The binder, a nanobody, covers a mostly helical surface of the Escherichia coli tail fiber assembly protein, where hydrophobic side chains lie among acidic and basic ones. All structures and binding outcomes here come from computation, and none has been measured.

Target sequence: MTTRKGQRQNSLPHHGILEREAWVTDTERQQAEELEVARQQRKERVDQAMKSIDLINLKLRAGRSLTPEETAKLNAVLDYIDELNALDISTEPEISWPETPPEME

Starting nanobody: QVQLVESGGGLVQAGGSLRLSCAASGLTGSYEAMGWFRQAPGKEREFVAAISRRGSTDYADSVKGRFTISRDNSKNTQYLQMNSLKPEDTAVYYCAALARIPGSSTGLEVYWGQGTQVTVSS

Co-folded model of the target and the binder:
Amino acid sequence: MTTRKGQRQNSLPHHGILEREAWVTDTERQQAEELEVARQQRKERVDQAMKSIDLINLKLRAGRSLTPEETAKLNAVLDYIDELNALDISTEPEISWPETPPEME
Amino acid sequence: QVQLVESGGGLVQAGGSLRLSCAASGLTGSYEAMGWFRQAPGKEREFVAAISRRGSTDYADSVKGRFTISRDNSKNTQYLQMNSLKPEDTAVYYCAALARIPGSSTGLEVYWGQGTQVTVSS
């Protein structure tokens, strides 16, 4: 842990408290940064999944019915997205990301 | 404002070829997919071909092996090469693009061109 130091005389009895408070603040900052990284990782996985169904999405929005293969791919990718969004990334020390479905290839 | 402009339609004899172009302008980013739909008189609009931003393609069964869709990533433009044309290919051909709605991080919308007539004479 690195604390800012001017060359002050440490006559105050609270030096350990200041380091503890700074350390707790640094810990809170580190936890927030880790959560943000996890959010970005989830966002990237969701974005890639959405891109994998862009042709299906175009057809659906244009009013076309899907083939059984297109429907199976759509459902598999949407289930994967639901699984990603259901992860509790705020309380897990290590996130177990779901495997990408074969249909995304 | 997003605009799609088709070109390349016209009259051609059966067995001939045409190349359609569709240029997109006014996008705030890239499109995610582009494609072609067609509508013959008295029929519902039907899917012809599509291509994703990453280059994946799909075709209606009736045009597989005869039509080829491609794109120029640098120009937000797609092309439909139509070979071995048949009278049943006669239709108005519409360009479509799936793209991000301006100002939305997740919203997508389909934008349509005005259509270009393709007529195949027997």

Residues are numbered sequentially along each chain, not by an antibody scheme. Every swap is in the binder, and every variant is compared with the reference, the best design so far, beginning with the starting nanobody.

## Variant 1: all three CDRs

How would E32L+S52G+L98E change the binder's engagement with the target?

Result: It weakens predicted engagement. No reliable pose emerges, so only the old contacts can guide us. Binder Glu32 lies against target Asp54, Ser52 against target Leu55, and Leu98 against target Asp54, Asn57 and Leu58. Glutamate at 98 would bring charge to a partly hydrophobic spot beside an acid, a plausible cost, but the swaps cannot be judged separately.

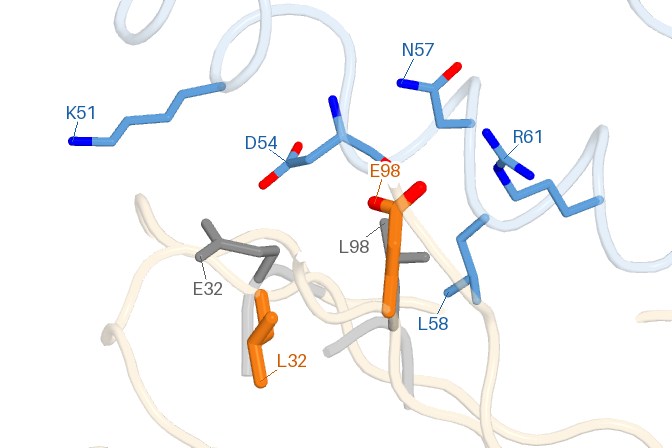
L98E and E32L near target Asp54, Asn57 and Leu58, with old side chains gray, new ones orange and target residues blue. Throughout, dashed lines are the polar contacts of just the one model drawn; the discussion ignores those that don't recur across predictions.

## Variant 2: position 32

Would E32R leave the binder binding the target any differently from the reference?

Result: Yes, far more strongly, the model predicts. In CDR1, Glu32 holds a negative charge against target Asp54. Arginine keeps the packing and replaces that repulsion with a salt bridge, which likely explains the gain. Binder Arg53 also ceases to sit near the like charge of target Lys51. E32R joins the reference.

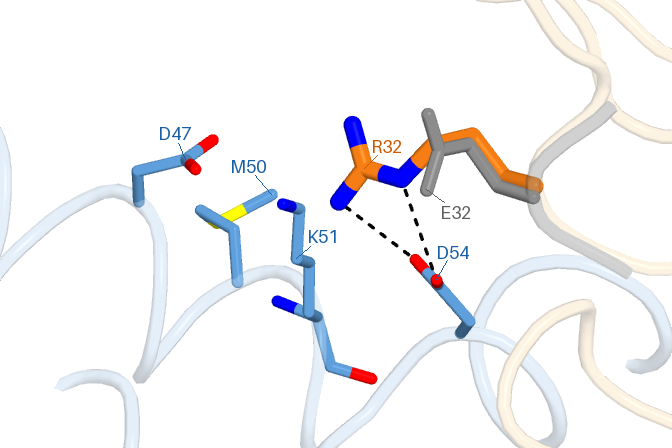
E32R with target Asp47, Met50, Lys51 and Asp54.

## Variant 3: positions 105, 108 and 110

Is S105L+L108F+V110L a gain-of-affinity change?

Result: No, predicted affinity is about unchanged. In CDR3, Leu105 reaches target Lys43 and Val46, where serine has no stable contact. Phe108 keeps the backbone hydrogen bond to target Arg61 and packs against that residue and Met50. Leu110 stays on target Arg61 but trades Leu58 for Ala62. The added contacts bring no clear benefit, and the reference stands.

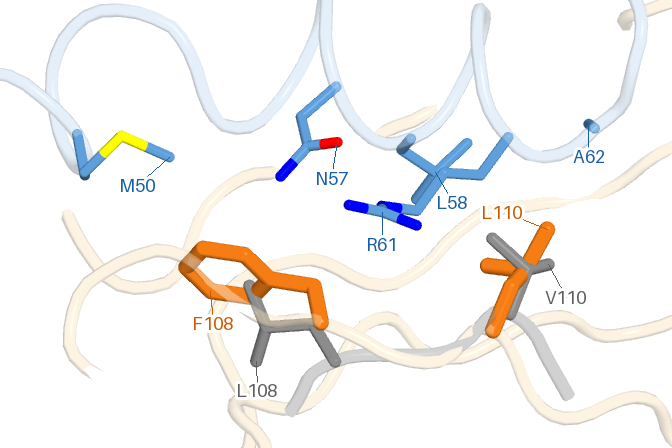
V110L and L108F with target Met50, Leu58, Arg61 and Ala62.

## Variant 4: position 108

After L108F alone, how well does this binder bind?

Result: Probably less well than the reference. The backbone hydrogen bond to target Arg61 persists, but the ring finds no steady packing, and binder Leu98 loses touch with target Asp54. Phenylalanine here may need changes elsewhere in the loop to settle onto the target.

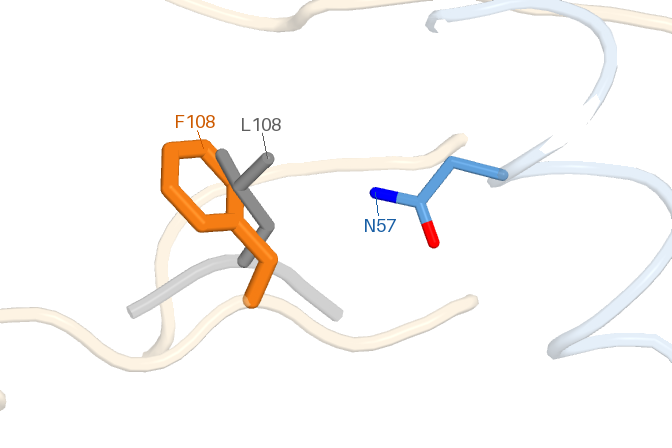
L108F beside target Asn57.

## Variant 5: CDR1 and CDR3

Does S30D+S105L+L108F weaken binding?

Result: No, predicted binding looks unaffected. Leu105 again meets target Lys43 and Val46, and Phe108 lies on target Met50, though without the hydrogen bond to Arg61. Binder Arg32 and Arg100 form salt bridges with target Asp47, while the new Asp30 puts a like charge near it. Gains and costs may cancel, and the reference still carries only E32R.

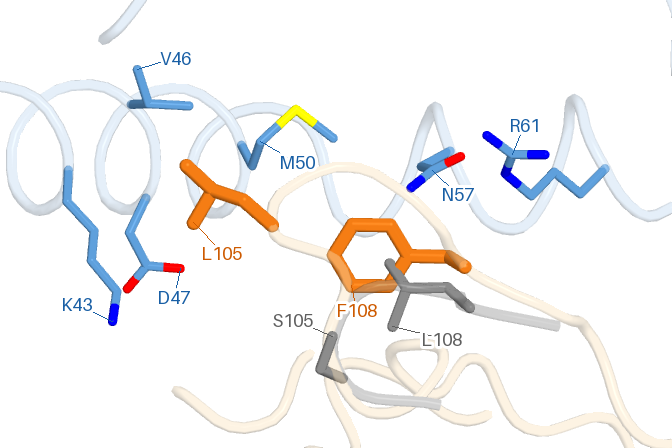
L108F and S105L with target Lys43, Val46, Met50 and Arg61.

## Variant 6: positions 33, 34, 56 and 98

Would you expect A33L+M34V+S56G+L98P to destabilise the binder–target complex?

Result: Yes, the complex is likely destabilised severely. The model cannot place this variant with confidence. In the reference, Ala33 and Leu98 both rest on target Asp54 and Leu58, whereas Met34 and Ser56 only graze the target. Leucine may crowd position 33 and proline may distort CDR3, but neither is tested alone.

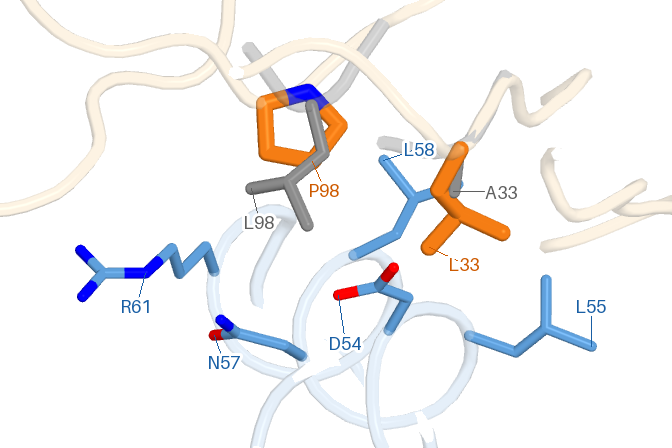
L98P and A33L near target Asp54, Asn57 and Leu58, with the variant laid onto the earlier design's pose.

## Variant 7: CDR2 and CDR3

How would S56I+L108V+V110T change engagement with the target?

Result: It greatly weakens predicted engagement. Ile56, like serine, only brushes target Leu55, and Val108 keeps the hydrogen bond to target Arg61 while adding packing there. Val110 packs against target Leu58 and Arg61, but threonine scarcely reaches them, and binder Ala33 also loses Leu58. A polar hydroxyl may suit this hydrophobic contact poorly, although the other swaps could contribute.

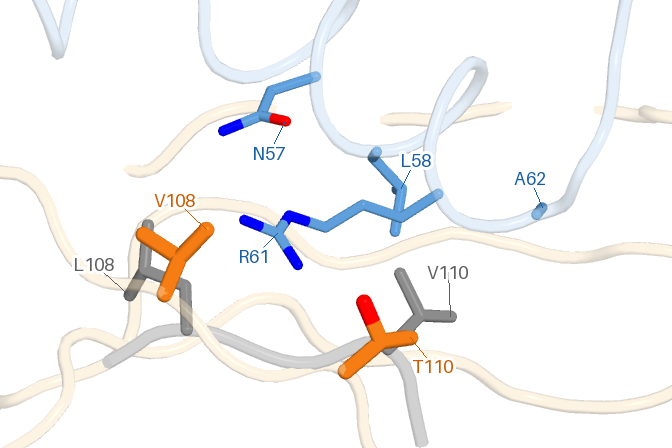
V110T and L108V with target Asn57, Leu58, Arg61 and Ala62.

## Variant 8: four CDR3 positions

Would S105L+G107A+L108F+V110L make the binder bind any differently from the reference?

Result: Yes, it is predicted to bind more strongly. Leu105 covers target Lys43 and Val46, Phe108 covers Met50 and Asn57 while keeping its backbone bond to Arg61, and Leu110 covers Arg61 and Ala62. Only G107A separates this design from variant 3, yet Ala107 makes no lasting target contact. Since alanine is less flexible than glycine, it may steady the loop so that the larger side chains pay off. All four swaps enter the reference.

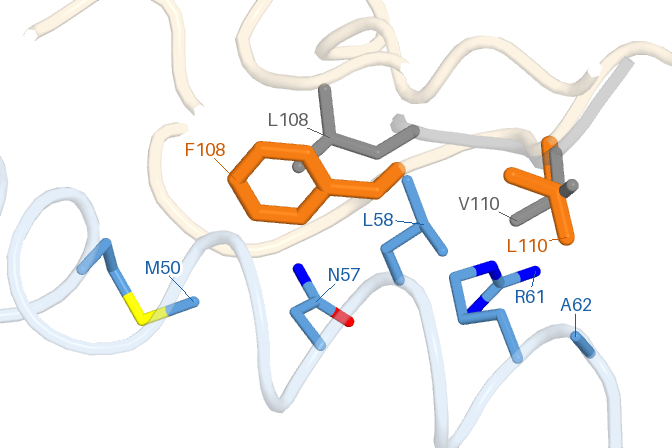
V110L and L108F with target Met50, Asn57, Arg61 and Ala62.

## Variant 9: positions 53, 54 and 99

Is R53Y+R54E+A99R a gain-of-affinity change?

Result: Yes, predicted affinity improves. The contacts do not readily explain why. Binder positions 53 and 99 have no steady target contact before or after, and binder Glu54 gives up arginine's packing on target Lys51 and sits near the like-charged target Asp54. Elsewhere, binder Ala33 regains target Leu58 and binder Asp58 packs against target Lys59, but Arg32 loses a salt bridge to target Asp47. The three swaps are carried forward together.

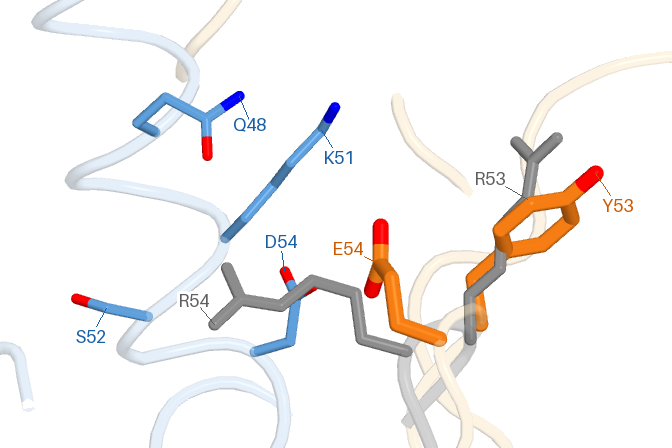
R54E and R53Y near target Gln48, Lys51 and Asp54.

## Variant 10: position 35

After G35R, how well does this binder bind?

Result: Probably far less well than before. No trustworthy pose is found. Gly35, at the end of CDR1, lies just within reach of target Leu58. A long, charged side chain probably has no room there and could disturb either the interface or the nanobody's own packing.

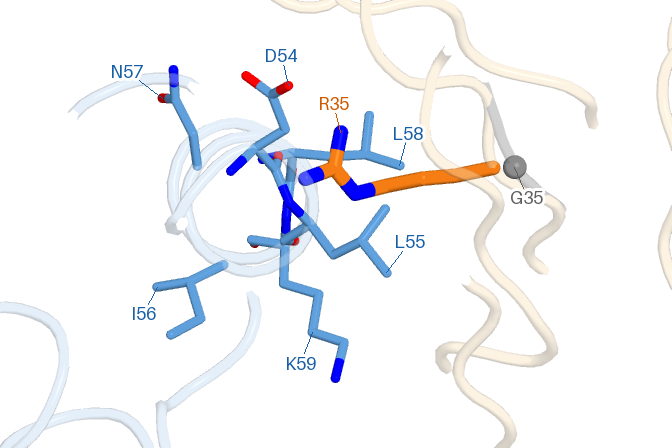
G35R near target Leu55, Leu58 and Lys59, with the variant laid onto the earlier design's pose.

## Variant 11: positions 32, 33, 51 and 108

Does R32F+A33P+I51R+F108Y weaken binding?

Result: Yes, sharply, according to the prediction. Phe32 loses arginine's salt bridge to target Asp54 and its packing on Lys51 and Asp54. Pro33 keeps alanine's contacts, binder Arg51 remains marginal to target Leu55, and Tyr108 retains target Met50 and Arg61 while adding Asn57. The lost bridge is the natural suspect given variant 2, though arginine replacing a normally buried isoleucine could also hurt.

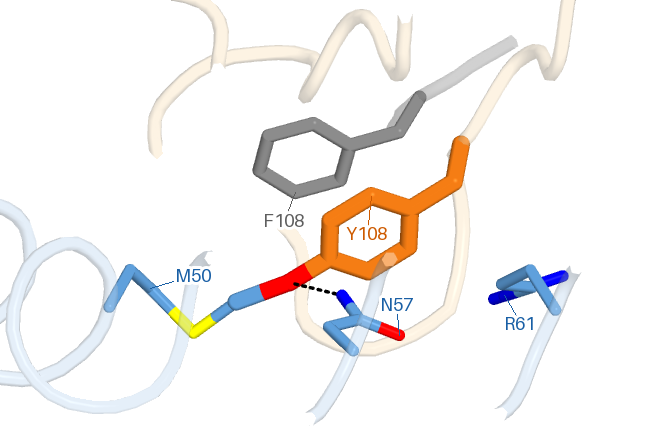
F108Y with target Met50, Asn57 and Arg61.

## Variant 12: positions 58, 98 and 105

Would you expect D58G+L98G+L105V to destabilise the complex?

Result: Yes, it is likely destabilised. Glycine at binder position 58 removes the salt bridge to target Lys59, and glycine at 98 gives up most of the packing on target Asn57 and Leu58. Val105 moves from target Lys43, Val46 and Asp47 to Met50, Leu78 and Ile81, with a backbone hydrogen bond to Asn57. The framework also makes new contacts with target Arg64, but this rearrangement apparently fails to repay the losses.

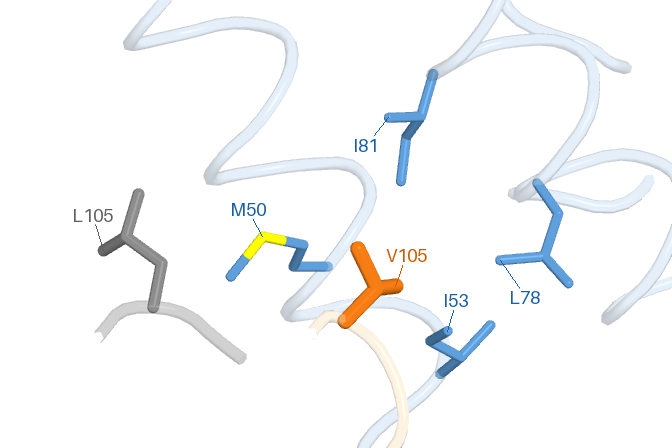
L105V with target Met50, Ile53, Leu78 and Ile81, with the old binder laid onto the new pose.

## Variant 13: position 106

How would T106V change engagement with the target?

Result: It leaves predicted engagement essentially unchanged. Threonine and valine have similar shapes, and both rest on target Met50, so the hydroxyl seems to matter little. The reference keeps Thr106.

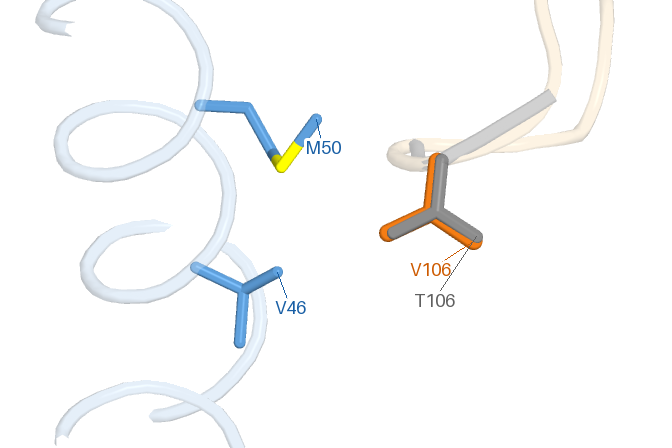
T106V beside target Val46 and Met50.

## Variant 14: positions 32, 58 and 108

Would R32N+D58Y+F108E make the binder bind any differently from the reference?

Result: Yes, far more weakly in the model. There is no dependable pose to inspect. The swaps remove the charges that pair with target Asp54 and Lys59, and they put an acid where a ring covers target Met50 and Arg61. Any of these could be costly.

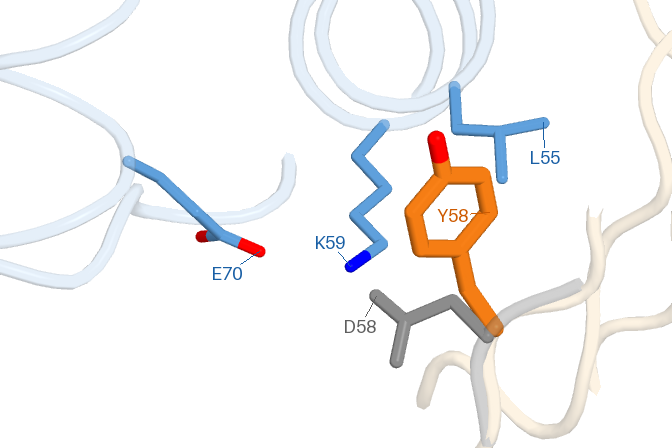
D58Y near target Leu55, Lys59 and Glu70, with the variant laid onto the earlier design's pose.

## Variant 15: position 32 and CDR3

Is R32D+T106L+F108L+L110T a gain-of-affinity change?

Result: No, predicted affinity falls steeply. Asp32 restores the like-charge pairing with target Asp54. Leu106 and Leu108 both leave target Met50, and Thr110 hydrogen-bonds to target Arg61 but loses Ala62. Binder Glu54 gains a salt bridge to target Lys51, while Arg100 loses its bridge to target Asp47. Repulsion and poorer hydrophobic cover probably both contribute.

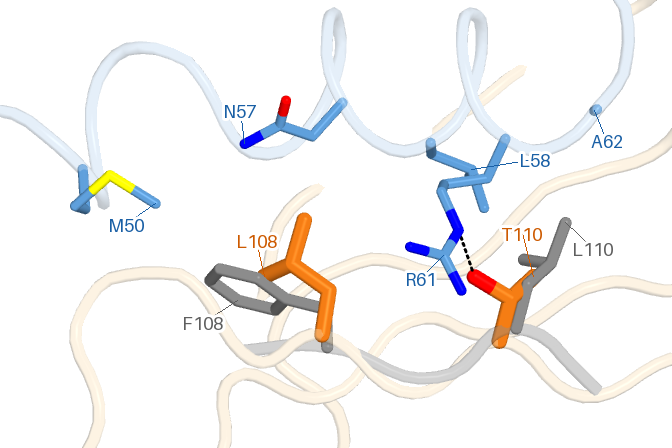
F108L and L110T with target Met50, Asn57, Arg61 and Ala62.

## Variant 16: position 110

After L110N, how well does this binder bind?

Result: Probably much less well than before. Asparagine still touches target Arg61 but loses Ala62, the pose shifts, and binder Asp58 no longer packs against target Lys59. This lone swap suggests that position 110 needs a nonpolar side chain, consistent with both variants carrying threonine there.

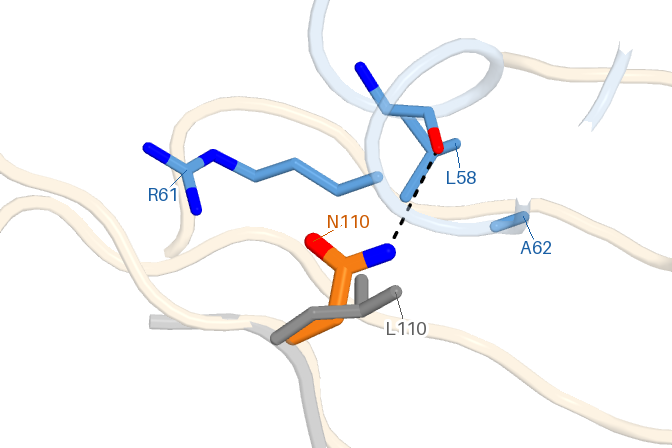
L110N with target Leu58, Arg61 and Ala62.

## What this target wants

The best design is variant 9, carrying E32R+R53Y+R54E+S105L+G107A+L108F+V110L together with A99R. It is predicted to bind far better than the starting nanobody, with a confidently modelled interface.

Final sequence: QVQLVESGGGLVQAGGSLRLSCAASGLTGSYRAMGWFRQAPGKEREFVAAISYEGSTDYADSVKGRFTISRDNSKNTQYLQMNSLKPEDTAVYYCAALRRIPGSLTAFELYWGQGTQVTVSS

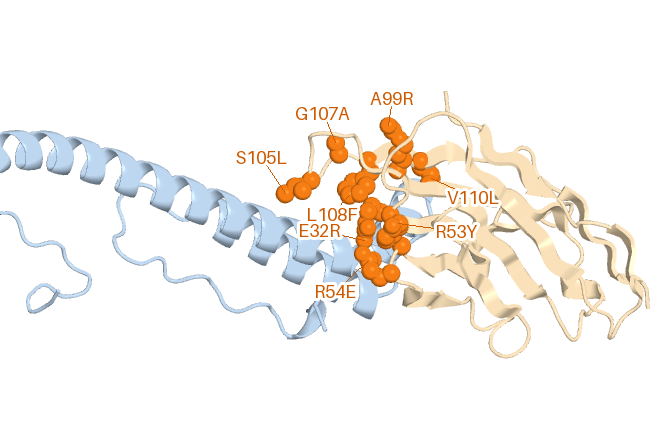
The whole final complex, with the target pale blue, the binder pale orange and side chains that differ from the start as orange spheres.

The predictions most clearly favor arginine at binder position 32, opposite target Asp54. Binder Asp58 and Arg100 add salt bridges to target Lys59 and Asp47, though neither is tested alone.

They also favor hydrophobic cover along the helix: binder Leu105 on target Val46, Phe108 on Met50 and Arg61, Leu98 on Leu58, and Leu110 on Arg61 and Ala62. The swaps at 105, 108 and 110 help when accompanied by Ala107, while threonine and valine serve about equally at 106. Binder Ala33 and Ser52 meet target Leu58 and Leu55, and framework Phe37, Phe47 and Trp112 cover the stretch from target Lys59 to Arg64.

The predictions argue against an acid at binder position 32, a polar side chain at 110, arginine in place of Gly35, and Phe108 introduced on its own. Every variant replacing Leu98 also fares worse, although always alongside other swaps.